What a thioredoxin domain-containing protein asks of a minibinder

The target is a thioredoxin domain-containing protein, and the binder is a 66-residue minibinder.

Target sequence: MKWTLLLASVLPFAVFAQQDYTIEGQLGKLDKPAKAYLRYKTEGREVIDSVYLDKGKFAFKGSVPSPLEAAIRVAHDDKPVDPTKPVKWDLFPFFLEGQHIKISAPDSIQNAIVTGSPLNDENKRVNDMLAPIYAQYEALNKEYASKSPADQQDMKYLQSLDDRAEAIKKQTEEAKLEYISKNPKSYMSLMALSSILEDGFDAIGLEKVFLGLDASSQNTELGRKVADRIAQVKKTQEGVEAPDFAQPDTEGNPVRLSDYRGKYVLIDFWASWCAPCRRENPNLVKSYAQFKDKGFEILGVSMDKATDKEKWLKAIKDDGLTWKQVGDLKGWDNEAGVLYDVKAIPMNFLVDPSGKIIAKYLRGEELDHKLSEIFNK
Starting binder sequence: MRAFENRETLKKLFPPSVSLVRDFLELYRAFNPGASKEQIKAALREEFGKHPPRSRDVLQQVFQSL

Predicted starting complex, target first:
């Protein structure tokens, strides 16, 4: 008898901790051809699973490396999609975790109740805590809807709404940060932190919050994504050297950010199709006229696509944008925009004569106040 | 779509963030891979476009990626 060699497996145990899940679903008494879809993303890949409903029942099973955001969609029938109309869908976003999860609704999955999931239970409690703050947004929406068409277009009124909405956003973020400080071991705290990573966040400050989380939360797929997002935004945080770039001007000639050393330069990310950018342009024209002879420059970086080139050139003329204008015609793939993590416009960065970023996202009166602080001292 | 702020909460935002609309778009495409540009725009207007002109400004940014 020959001895069988058993190869000892030398697998790194900590790399592949998986959590087994089951989903038991009930949606009324729907039958085939009604179909349930489960969707989530993990490790850079999209997972979509599907089953037919049987007397309202559906089920999914699988495994995930850590808790993650998922969604169930239910198609109630198999009727062909009308290509001229919006595709109707019945959708339920939830947290997928290594539990026996029960999801039930009487007629529409969007109204489902989730049981058997501590993470979804905790999320409900957090949303209940935030509900009074979110009611302030509803009040703003109701107020706006009650105004005349003329008032709805009044720029001072719209600015007052924006200021109040920003204050509500800051109140929401403060409440989330307070939750995180009181619950540093909860995975929900990592999800709360992830939910406040919007444009213009304080990457240095939120890095400290992230590092205060439980190490097990940091070492998840979401934890790594949050860390990577924070690290990316830190590259353009106030106080760092502005990343250099070159972009073609309107005539195709290369212009470098480093050509502006010795001056204060506002890097202004905008586009011809961007209504709020166009509304800010008169303020930029005013600030430029006031400070250009004091060592202030503007470098306009266009997020226009190649198909919008003529619209871009027309917008420069129409808005009186007399400073240097650049753009690579790649839209959201603009190489400077990607480098500066520009996910929405308008966006700007104020760079000092040494090449250091000293402010970002300056709008309206904030821009004038900052420039006056610098130049009228 | 972020499950953290449930769907009823997200409808109260004023305006919705560009990132929120992009998350919805990603999910919509995943479930509707054959949807035309016109169908996508109509779905986004239905979900987000009933509110102040600022929501339309946000939608326009997302439309640029279509």
């Amino acid at each position: 008898m020959k001895w069988t060699l058993l190869l000892a497996s030398v697998l790194p145990f900590a790399v592949f901790a998986q959590q087994d899940y089951t989903i038991e679903g009930q949606l009324g008494k729907l039958d085939k051809p009604a179909k349930a879809y489960l969707r989530y993303k993990t490790e850079g890949r999209e997972v979509i699973d599907s089953v037919y409903l049987d007397k309202g029942k559906f089920a999914f099973k699988g495994s995930v490396p850590s808790p993650l955001e998922a969604a169930i969609r239910v198609a109630h029938d198999d009727k062909p999609v009308d290509p001229t109309k919006p595709v109707k869908w019945d959708l339920f976003p939830f947290f997928l975790e290594g539990q026996h999860i029960k999801i039930s609704a009487p007629d529409s999955i969007q109204n489902a109740i989730v049981t058997g999931s501590p993470l979804n239970d905790e999320n409900k409690r957090v949303n209940d805590m935030l509900a009074p703050i979110y009611a302030q947004y509803e009040a703003l929406n109701k107020e706006y809807a009650s105004k005349s068409p003329a008032d709805q277009q009044d720029m001072k009124y719209l600015q007052s709404l924006d200021d109040r909405a920003e204050a509500i956003k800051k109140q929401t973020e403060e409440a989330k940060l307070e939750y995180i400080s009181k619950n540093p071991k909860s995975y929900m705290s990592l999800m709360a932190l992830s939910s406040i990573l919007e444009d213009g966040f304080d990457a240095i400050g939120l890095e400290k919050v992230f590092l205060g989380l439980d190490a097990s939360s940091q070492n998840t797929e979401l934890g790594r994504k949050v860390a990577d997002r924070i690290a990316q935004v830190k590259k353009t945080q106030e106080g760092v050297e502005a990343p250099d770039f070159a972009q073609p001007d309107t005539e195709g000639n290369p212009v470098r950010l480093s050509d502006y050393r010795g001056k204060y330069v506002l890097i202004d990310f905008w586009a011809s199709w961007c209504a709020p950018c166009r509304r800010e342009n008169p303020n930029l024209v005013k600030s430029y006229a006031q400070f250009k002879d004091k060592g202030f420059e503007i470098l306009g970086v266009s997020m226009d696509k190649a198909t919008d080139k003529e619209k871009w050139l027309k917008a420069i003329k129409d808005d009186g944008l007399t400073w240097k204008q650049v753009g690579d015609l790649k839209g959201w793939d603009n190489e400077a925009g990607v480098l500066y993590d520009v996910k929405a416009i308008p966006m700007n960065f104020l760079v000092d004569p040494s090449g250091k970023i000293i402010a970002k996202y300056l709008r309206g009166e904030e821009l004038d106040h900052k420039l006056s602080e610098i130049f009228n001292k | 779509m972020r499950a953290f702020e449930n769907r009823e909460t997200l409808k109260k935002l004023f305006p919705p963030s560009v990132s929120l609309v992009r998350d919805f778009l990603e999910l919509y495409r995943a479930f509707n891979p054959g949807a035309s540009k016109e169908q996508i725009k109509a779905a986004l207007r239905e979900e987000f476009g009933k509110h102040p002109p600022r929501s339309r400004d946000v939608l326009q940014q997302v439309f640029q990626s279509l």

Every structure and every effect on binding described here is computed, inferred from how a structure prediction model scored the interface, and none of it has been measured.

1. Q: Take the starting design as the first reference. Is F14L, V18P, F24Y, L27E a gain-of-affinity substitution?
A: No, it is predicted to reduce affinity, so the reference stays. Phe14, in a loop, sits against target Tyr137, Asn141 and Leu161; Leu14 makes only light contact there. On helix 2, Val18 and Phe24 lose their hold on target Ala344 and Trp89 as Pro18 and Tyr24. Leu27 covers target Arg39, Ala71 and Leu91, but Glu27 keeps only Arg39. A likely factor is the charge placed on a partly apolar patch, though the four mutations can't be separated.

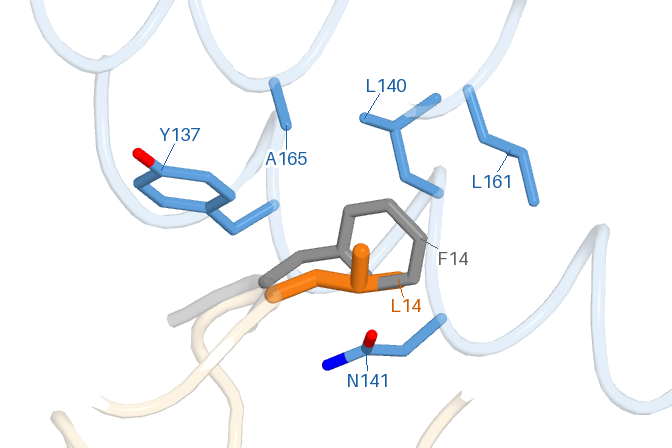
F14L, with the old side chain in gray, the new one in orange and target residues Tyr137, Leu140, Asn141, Leu161 and Ala165 in blue. Each close-up shows one of several predicted models, with close polar atoms joined by dashes; a bond that most other predictions lack is treated as absent in the text.

2. Q: Estimate whether F4P, A30S, Q39E improves, impairs or maintains binding.
A: It likely maintains binding, by prediction, and the reference is unchanged. Loop residue Phe4 lies against a broad target surface that includes Phe95, Val126 and Met188. Pro4 touches less of it, but its backbone still hydrogen-bonds to Asn123 and now to Asn127. On helix 2, Ser30 adds hydrogen bonds to target Arg39 and Glu46. On helix 3, Glu39 gives up Gln39's hydrogen bonds to the backbone of target Asp82 and Lys85. These gains and losses may offset one another.

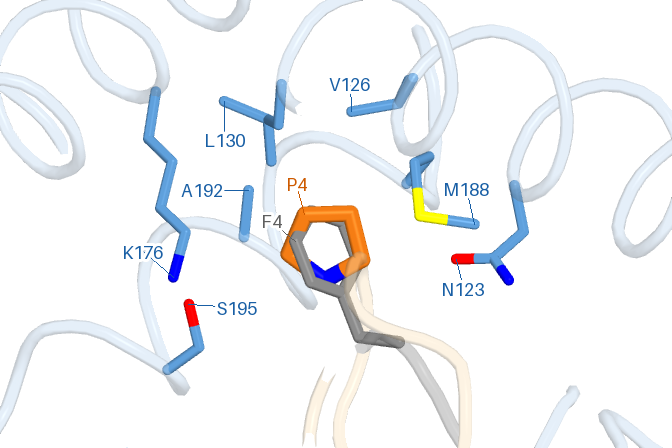
F4P beside target residues Asn123, Val126, Leu130, Lys176, Met188, Ala192 and Ser195.

3. Q: Tell me if A30I, A42S, A43L compromises binding.
A: Yes, binding is predicted to be compromised, and the reference is kept. The new side chains do find partners: Ile30 on helix 2 reaches target Ile48 as well as Arg39, and Leu43 on helix 3 reaches Trp89. Ser42, however, has a weaker hold on target Pro86 than Ala42 did. Elsewhere, binder Lys12 loses its salt bridge with target Glu138. One possible reading is that the added bulk costs more than it earns, but the contacts don't settle it.

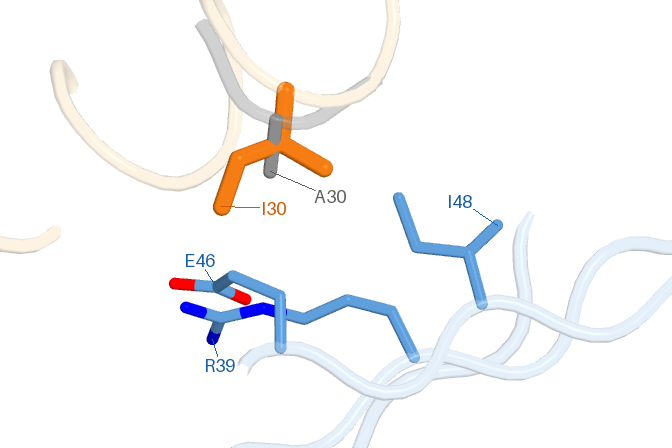
A30I beside target residues Arg39, Glu46 and Ile48.

4. Q: Does the L27Y, Y28F, Q39K variant gain or lose affinity for the target compared with the reference?
A: Neither; predicted affinity is conserved, and none of the mutations is carried forward. On helix 2, Tyr27 still covers target Arg39 and Ala71 but gives up Leu91. Phe28 keeps the same neighbors as Tyr28, target Val87 and Trp89. On helix 3, Lys39 trades Gln39's hydrogen bonds for contact with target Val87. Tyr28 makes no hydrogen bond to the target, which may be why its hydroxyl seems dispensable here.

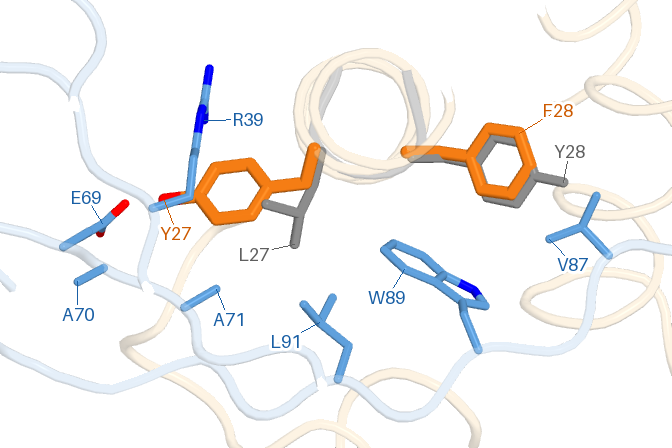
L27Y and Y28F beside target residues Arg39, Glu69, Ala70, Ala71, Val87, Trp89 and Leu91.

5. Q: How does the R7F, Q39E, P52D, D57L substitution alter the interaction between the binder and the target?
A: The interaction is diminished, according to the prediction, and the reference holds. Asp57 on helix 4 forms a salt bridge with target Arg279. Leu57 can't, although it rests on target Ala275 and Pro276. In the loop before that helix, Asp52 largely loses Pro52's contact with target Tyr144. Phe7 on helix 1 and Glu39 on helix 3 add little. Losing the charge pair at Arg279 is a plausible contributor, not a proven one.

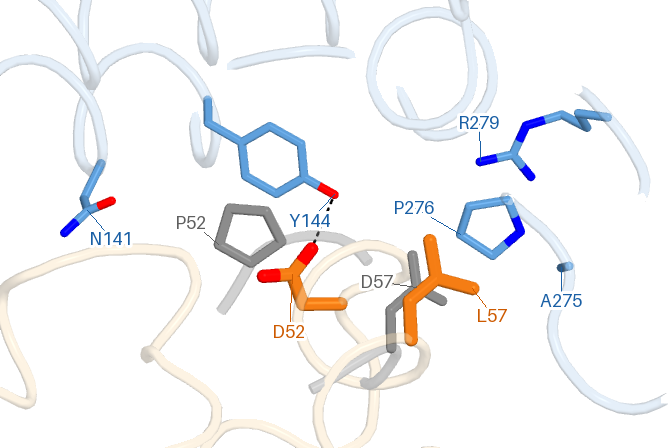
D57L and P52D beside target residues Asn141, Tyr144, Ala275, Pro276 and Arg279.

6. Q: Is F4M, D57E, Q60E a gain-of-affinity substitution?
A: Yes, affinity is predicted to improve, and all three mutations enter the reference. Met4 touches less of the target than Phe4, keeping Lys176 and Ala192, but its backbone hydrogen-bonds to both Asn123 and Asn127. On helix 4, Glu57 preserves the salt bridge with target Arg279 and touches Ala275 as well as Pro276. Glu60 has a lighter contact with target Trp273 than Gln60 had. Keeping an acid opposite Arg279 fits the result, but no single mutation can claim it.

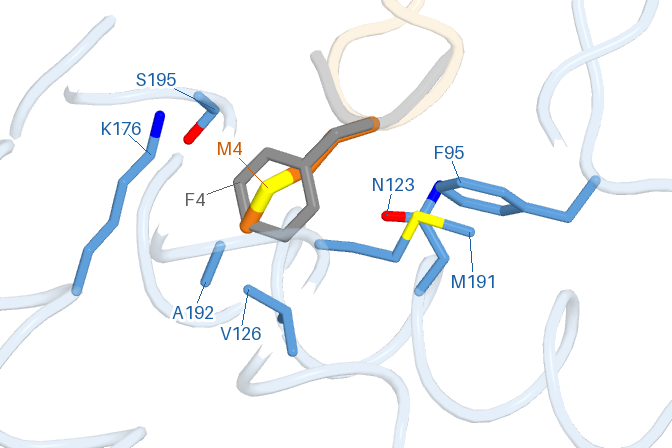
F4M beside target residues Phe95, Asn123, Val126, Lys176, Met191, Ala192 and Ser195.

7. Q: Estimate whether K11R, S19A, H51N, R54F improves, impairs or maintains binding.
A: It likely impairs binding, and by a large predicted margin, so the reference stays put. Arg54 on helix 4 forms a salt bridge with target Asp162, while Phe54 only grazes that residue. Ala19 on helix 2 can't make Ser19's hydrogen bond to target Glu198. Position 11 on helix 1 has no lasting contact before or after, and loop residue Asn51 loses a slight one with target Asn141. The lost polar partners probably matter, in proportions unknown.

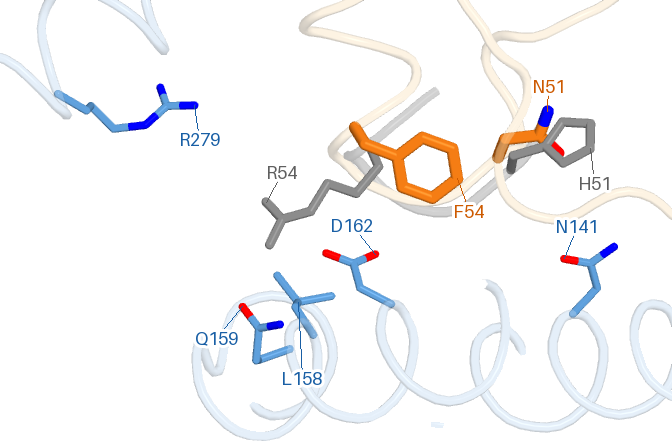
R54F and H51N beside target residues Asn141, Leu158, Gln159, Asp162 and Arg279.

8. Q: Tell me if L13M, P52G, S55A, R56K compromises binding.
A: It doesn't; it is predicted to strengthen it, and all four mutations join the reference. In the loops, Met13 touches target Tyr134 and Tyr137 only lightly, whereas Leu13 sat firmly on Tyr137. Gly52 swaps Pro52's contact with target Tyr144 for a backbone hydrogen bond to Asn141. Ala55 and Lys56, on helix 4, don't touch the target, and neither did their predecessors. The new hydrogen bond may help, but the contacts don't fully explain the gain.

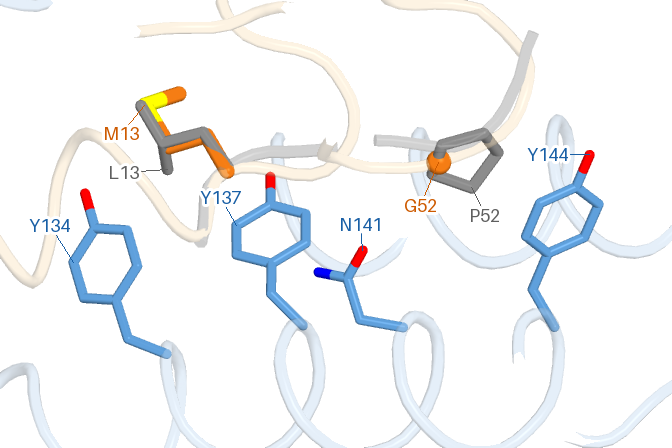
L13M and P52G beside target residues Tyr134, Tyr137, Asn141 and Tyr144.

9. Q: Does the R2W, M13Q, L27H, R54K variant gain or lose affinity for the target compared with the reference?
A: It is predicted to lose affinity, so nothing carries over. Loop residue Arg2 has a salt bridge with target Glu198 and a hydrogen bond to the backbone of Ser195. Trp2 turns to target Leu91 and Pro93 instead. Gln13 has no lasting contact, and His27 on helix 2 keeps a hydrogen bond to target Arg39 but loses Ala71 and Leu91. Lys54 on helix 4 makes no salt bridge with target Asp162, despite its positive charge. The lost charge pairs are a reasonable suspect.

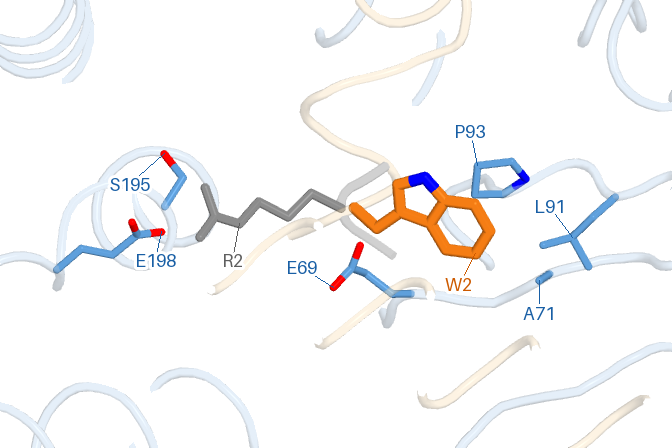
R2W beside target residues Glu69, Ala71, Leu91, Pro93, Ser195 and Glu198.

10. Q: How does the M13I, V18Y, G52A substitution alter the interaction between the binder and the target?
A: The interaction is diminished in the model, and the reference survives. Ile13 gains firmer contact with target Tyr134 and Tyr137, and Tyr18 on helix 2 still rests on Ala344, as Val18 did. Ala52, in its loop, loses Gly52's backbone hydrogen bond to target Asn141. Nearby, binder Phe14 gives up target Asn141 and Tyr144. The loss around Asn141 may outweigh the extra contact at position 13.

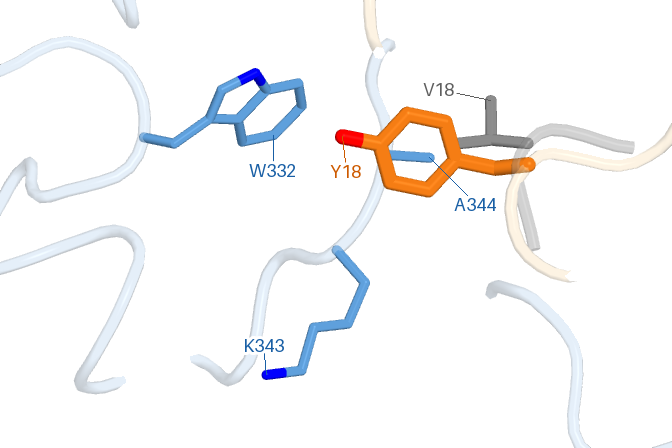
V18Y beside target residues Trp332, Lys343 and Ala344.

11. Q: Is A3N, G52I, R54T a gain-of-affinity substitution?
A: No, it is predicted to reduce affinity, and the reference is retained. Loop residue Ala3 makes backbone hydrogen bonds to target Glu69 and Asn123 and nestles against Pro93, Phe94 and Phe95. Asn3 keeps only slight contact with Glu69 and Ser195. Ile52 touches target Asn141 without the backbone hydrogen bond, and Thr54 on helix 4 loses the salt bridge with target Asp162. A larger, polar side chain may suit the mostly apolar spot at position 3 poorly.

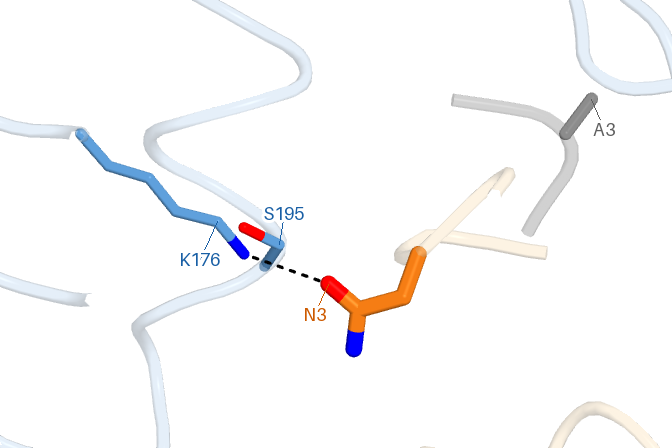
A3N, with the old binder laid onto the new pose, beside target residues Lys176 and Ser195.

12. Q: Estimate whether M4N, T9W, E57L improves, impairs or maintains binding.
A: It likely impairs binding, with a large predicted drop, so the reference remains. Asn4, in its loop, hydrogen-bonds to target Ser195 and the backbone of Met191, but loses the backbone hydrogen bonds to Asn123 and Asn127. Trp9 on helix 1 actually widens contact, adding target Glu138 to Tyr134. Leu57 on helix 4 keeps Pro276 but not the salt bridge with target Arg279. Once again an uncharged residue at 57 accompanies a loss, which hints that the acid matters.

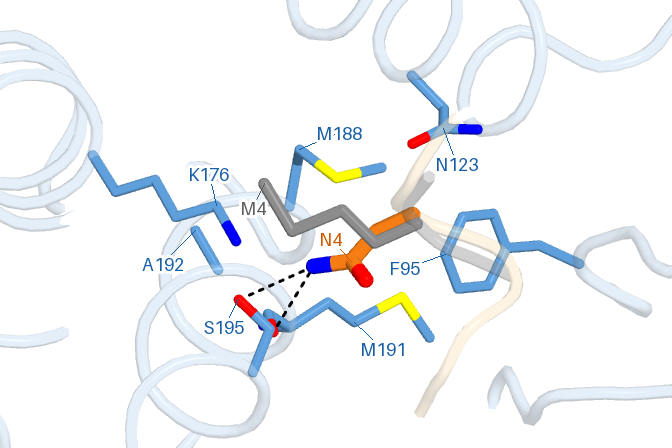
M4N beside target residues Phe95, Asn123, Lys176, Met188, Met191, Ala192 and Ser195.

13. Q: Tell me if R2H, E5R, F14L, Y28F compromises binding.
A: Yes, binding is predicted to be compromised, and the reference stands. Three of the mutations are in loops. His2 loses Arg2's salt bridge with target Glu198, and Arg5 loses Glu5's salt bridge with Lys176 and its contact with Tyr134. Leu14 touches target Tyr134 but leaves the Tyr137, Leu140, Asn141, Tyr144 and Leu161 group that Phe14 fills. Phe28 on helix 2 keeps its neighbors. Arg5 would bring positive charge toward a lysine, a likely part of the problem.

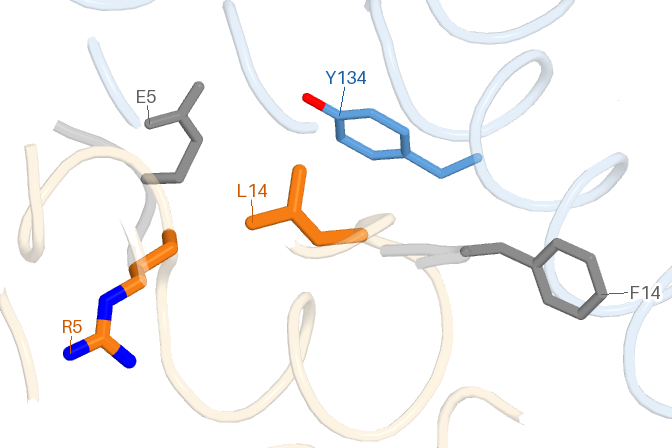
F14L and E5R, with the old binder laid onto the new pose, beside target residue Tyr134.

14. Q: Does the S17E, F31I, R54Q, S65A variant gain or lose affinity for the target compared with the reference?
A: It loses a great deal of affinity, by prediction, and the reference is untouched. Phe31 on helix 2 spans target Tyr37, Arg39, Arg73, Trp89 and Leu91; Ile31 no longer reaches Tyr37 or Leu91. Glu17, in a loop, places negative charge near target Glu198, and binder Arg2 loses its salt bridge with that same residue. On helix 4, Gln54 has a hydrogen bond to target Asp162 in place of a salt bridge, and Ala65 changes little. The smaller, non-aromatic side chain at 31 probably contributes.

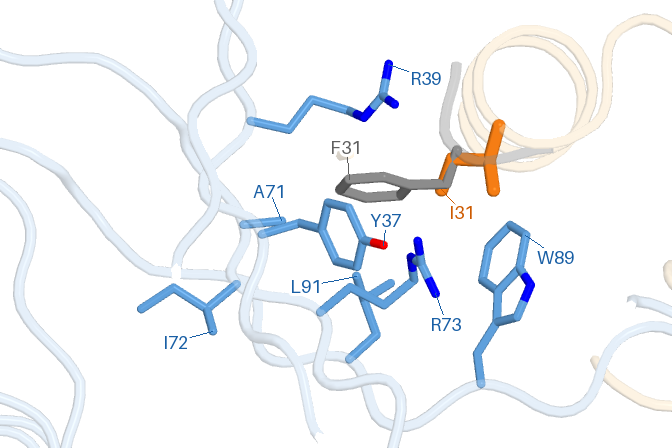
F31I beside target residues Tyr37, Arg39, Ala71, Ile72, Arg73, Trp89 and Leu91.

15. Q: How does the E26M, N32D, Q39L, E57Q substitution alter the interaction between the binder and the target?
A: The interaction is greatly diminished in the prediction, and the reference is kept. Glu26 on helix 2 forms salt bridges with target Arg39 and Lys41, while Met26 just brushes Arg39. Asp32, in a loop, moves from target Val87 to Trp89, and Leu39 on helix 3 gains contact with Val81, Pro83 and Val87. On helix 4, Gln57 still hydrogen-bonds to target Arg279, but without a charge. Losing two acids that face basic residues is a plausible cause.

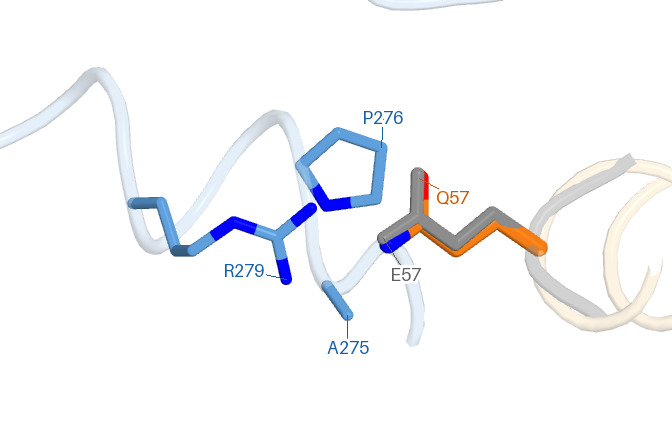
E57Q beside target residues Ala275, Pro276 and Arg279.

16. Q: Is P53Y, E57F, S65G a gain-of-affinity substitution?
A: No, it is predicted to reduce affinity, and the reference is unchanged. Loop residue Tyr53 gains contacts, adding target Leu161 and a hydrogen bond to Asp162 to Pro53's hold on Tyr144 and Leu158. Phe57 on helix 4 stays against target Ala275 and Pro276 but has no salt bridge with Arg279. Gly65, also on helix 4, touches Trp332 as lightly as Ser65 did. Extra contact at 53 evidently doesn't make up the difference, and the missing charge at 57 may be why.

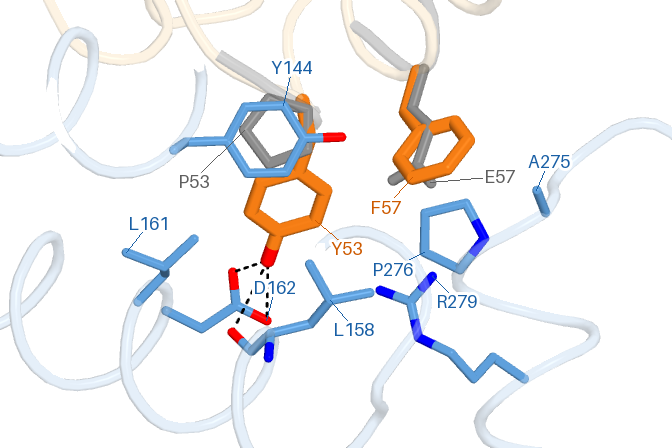
P53Y and E57F beside target residues Tyr144, Leu158, Leu161, Asp162, Ala275, Pro276 and Arg279.

The overall best is the reference set by variant 8. It carries F4M, L13M, P52G, S55A, R56K, D57E and Q60E, and is predicted to bind better than the starting design.

Final binder sequence: MRAMENRETLKKMFPPSVSLVRDFLELYRAFNPGASKEQIKAALREEFGKHGPRAKEVLEQVFQSL

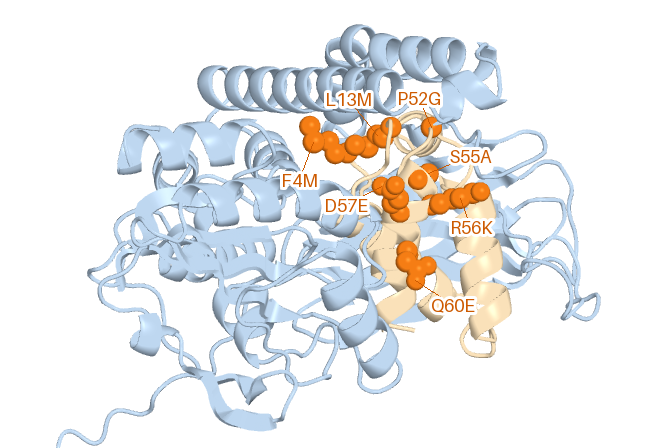
The whole final complex, with the target in pale blue, the binder in pale orange and the side chains that differ from the start as orange spheres.

What does this target want from a binder? The predictions favor charges matched to its own. An acid at 57 faces target Arg279, and every variant with an uncharged residue there scores worse. Arg54 pairs with target Asp162, and all four replacements, even lysine, sit in losing variants. Arg2, Glu5 and Glu26 look worth keeping for similar reasons, on thinner evidence.

The predictions also favor aromatic rings at 14 and 31, where leucine and isoleucine respectively accompany losses. Position 27 tolerates leucine or tyrosine, while glutamate and histidine appear only in weaker variants. Small Ala3 suits its crowded spot, and Gly52 offers a backbone hydrogen bond to target Asn141 that alanine and isoleucine don't keep. Position 4 accepts methionine, with proline about as good as the original phenylalanine; asparagine comes with a large loss.

What to avoid is uncharged residues in place of the paired charges, negative charge near target Glu198, and bulk added for contact alone. Most mutations were tested in groups, so these are leanings rather than rules.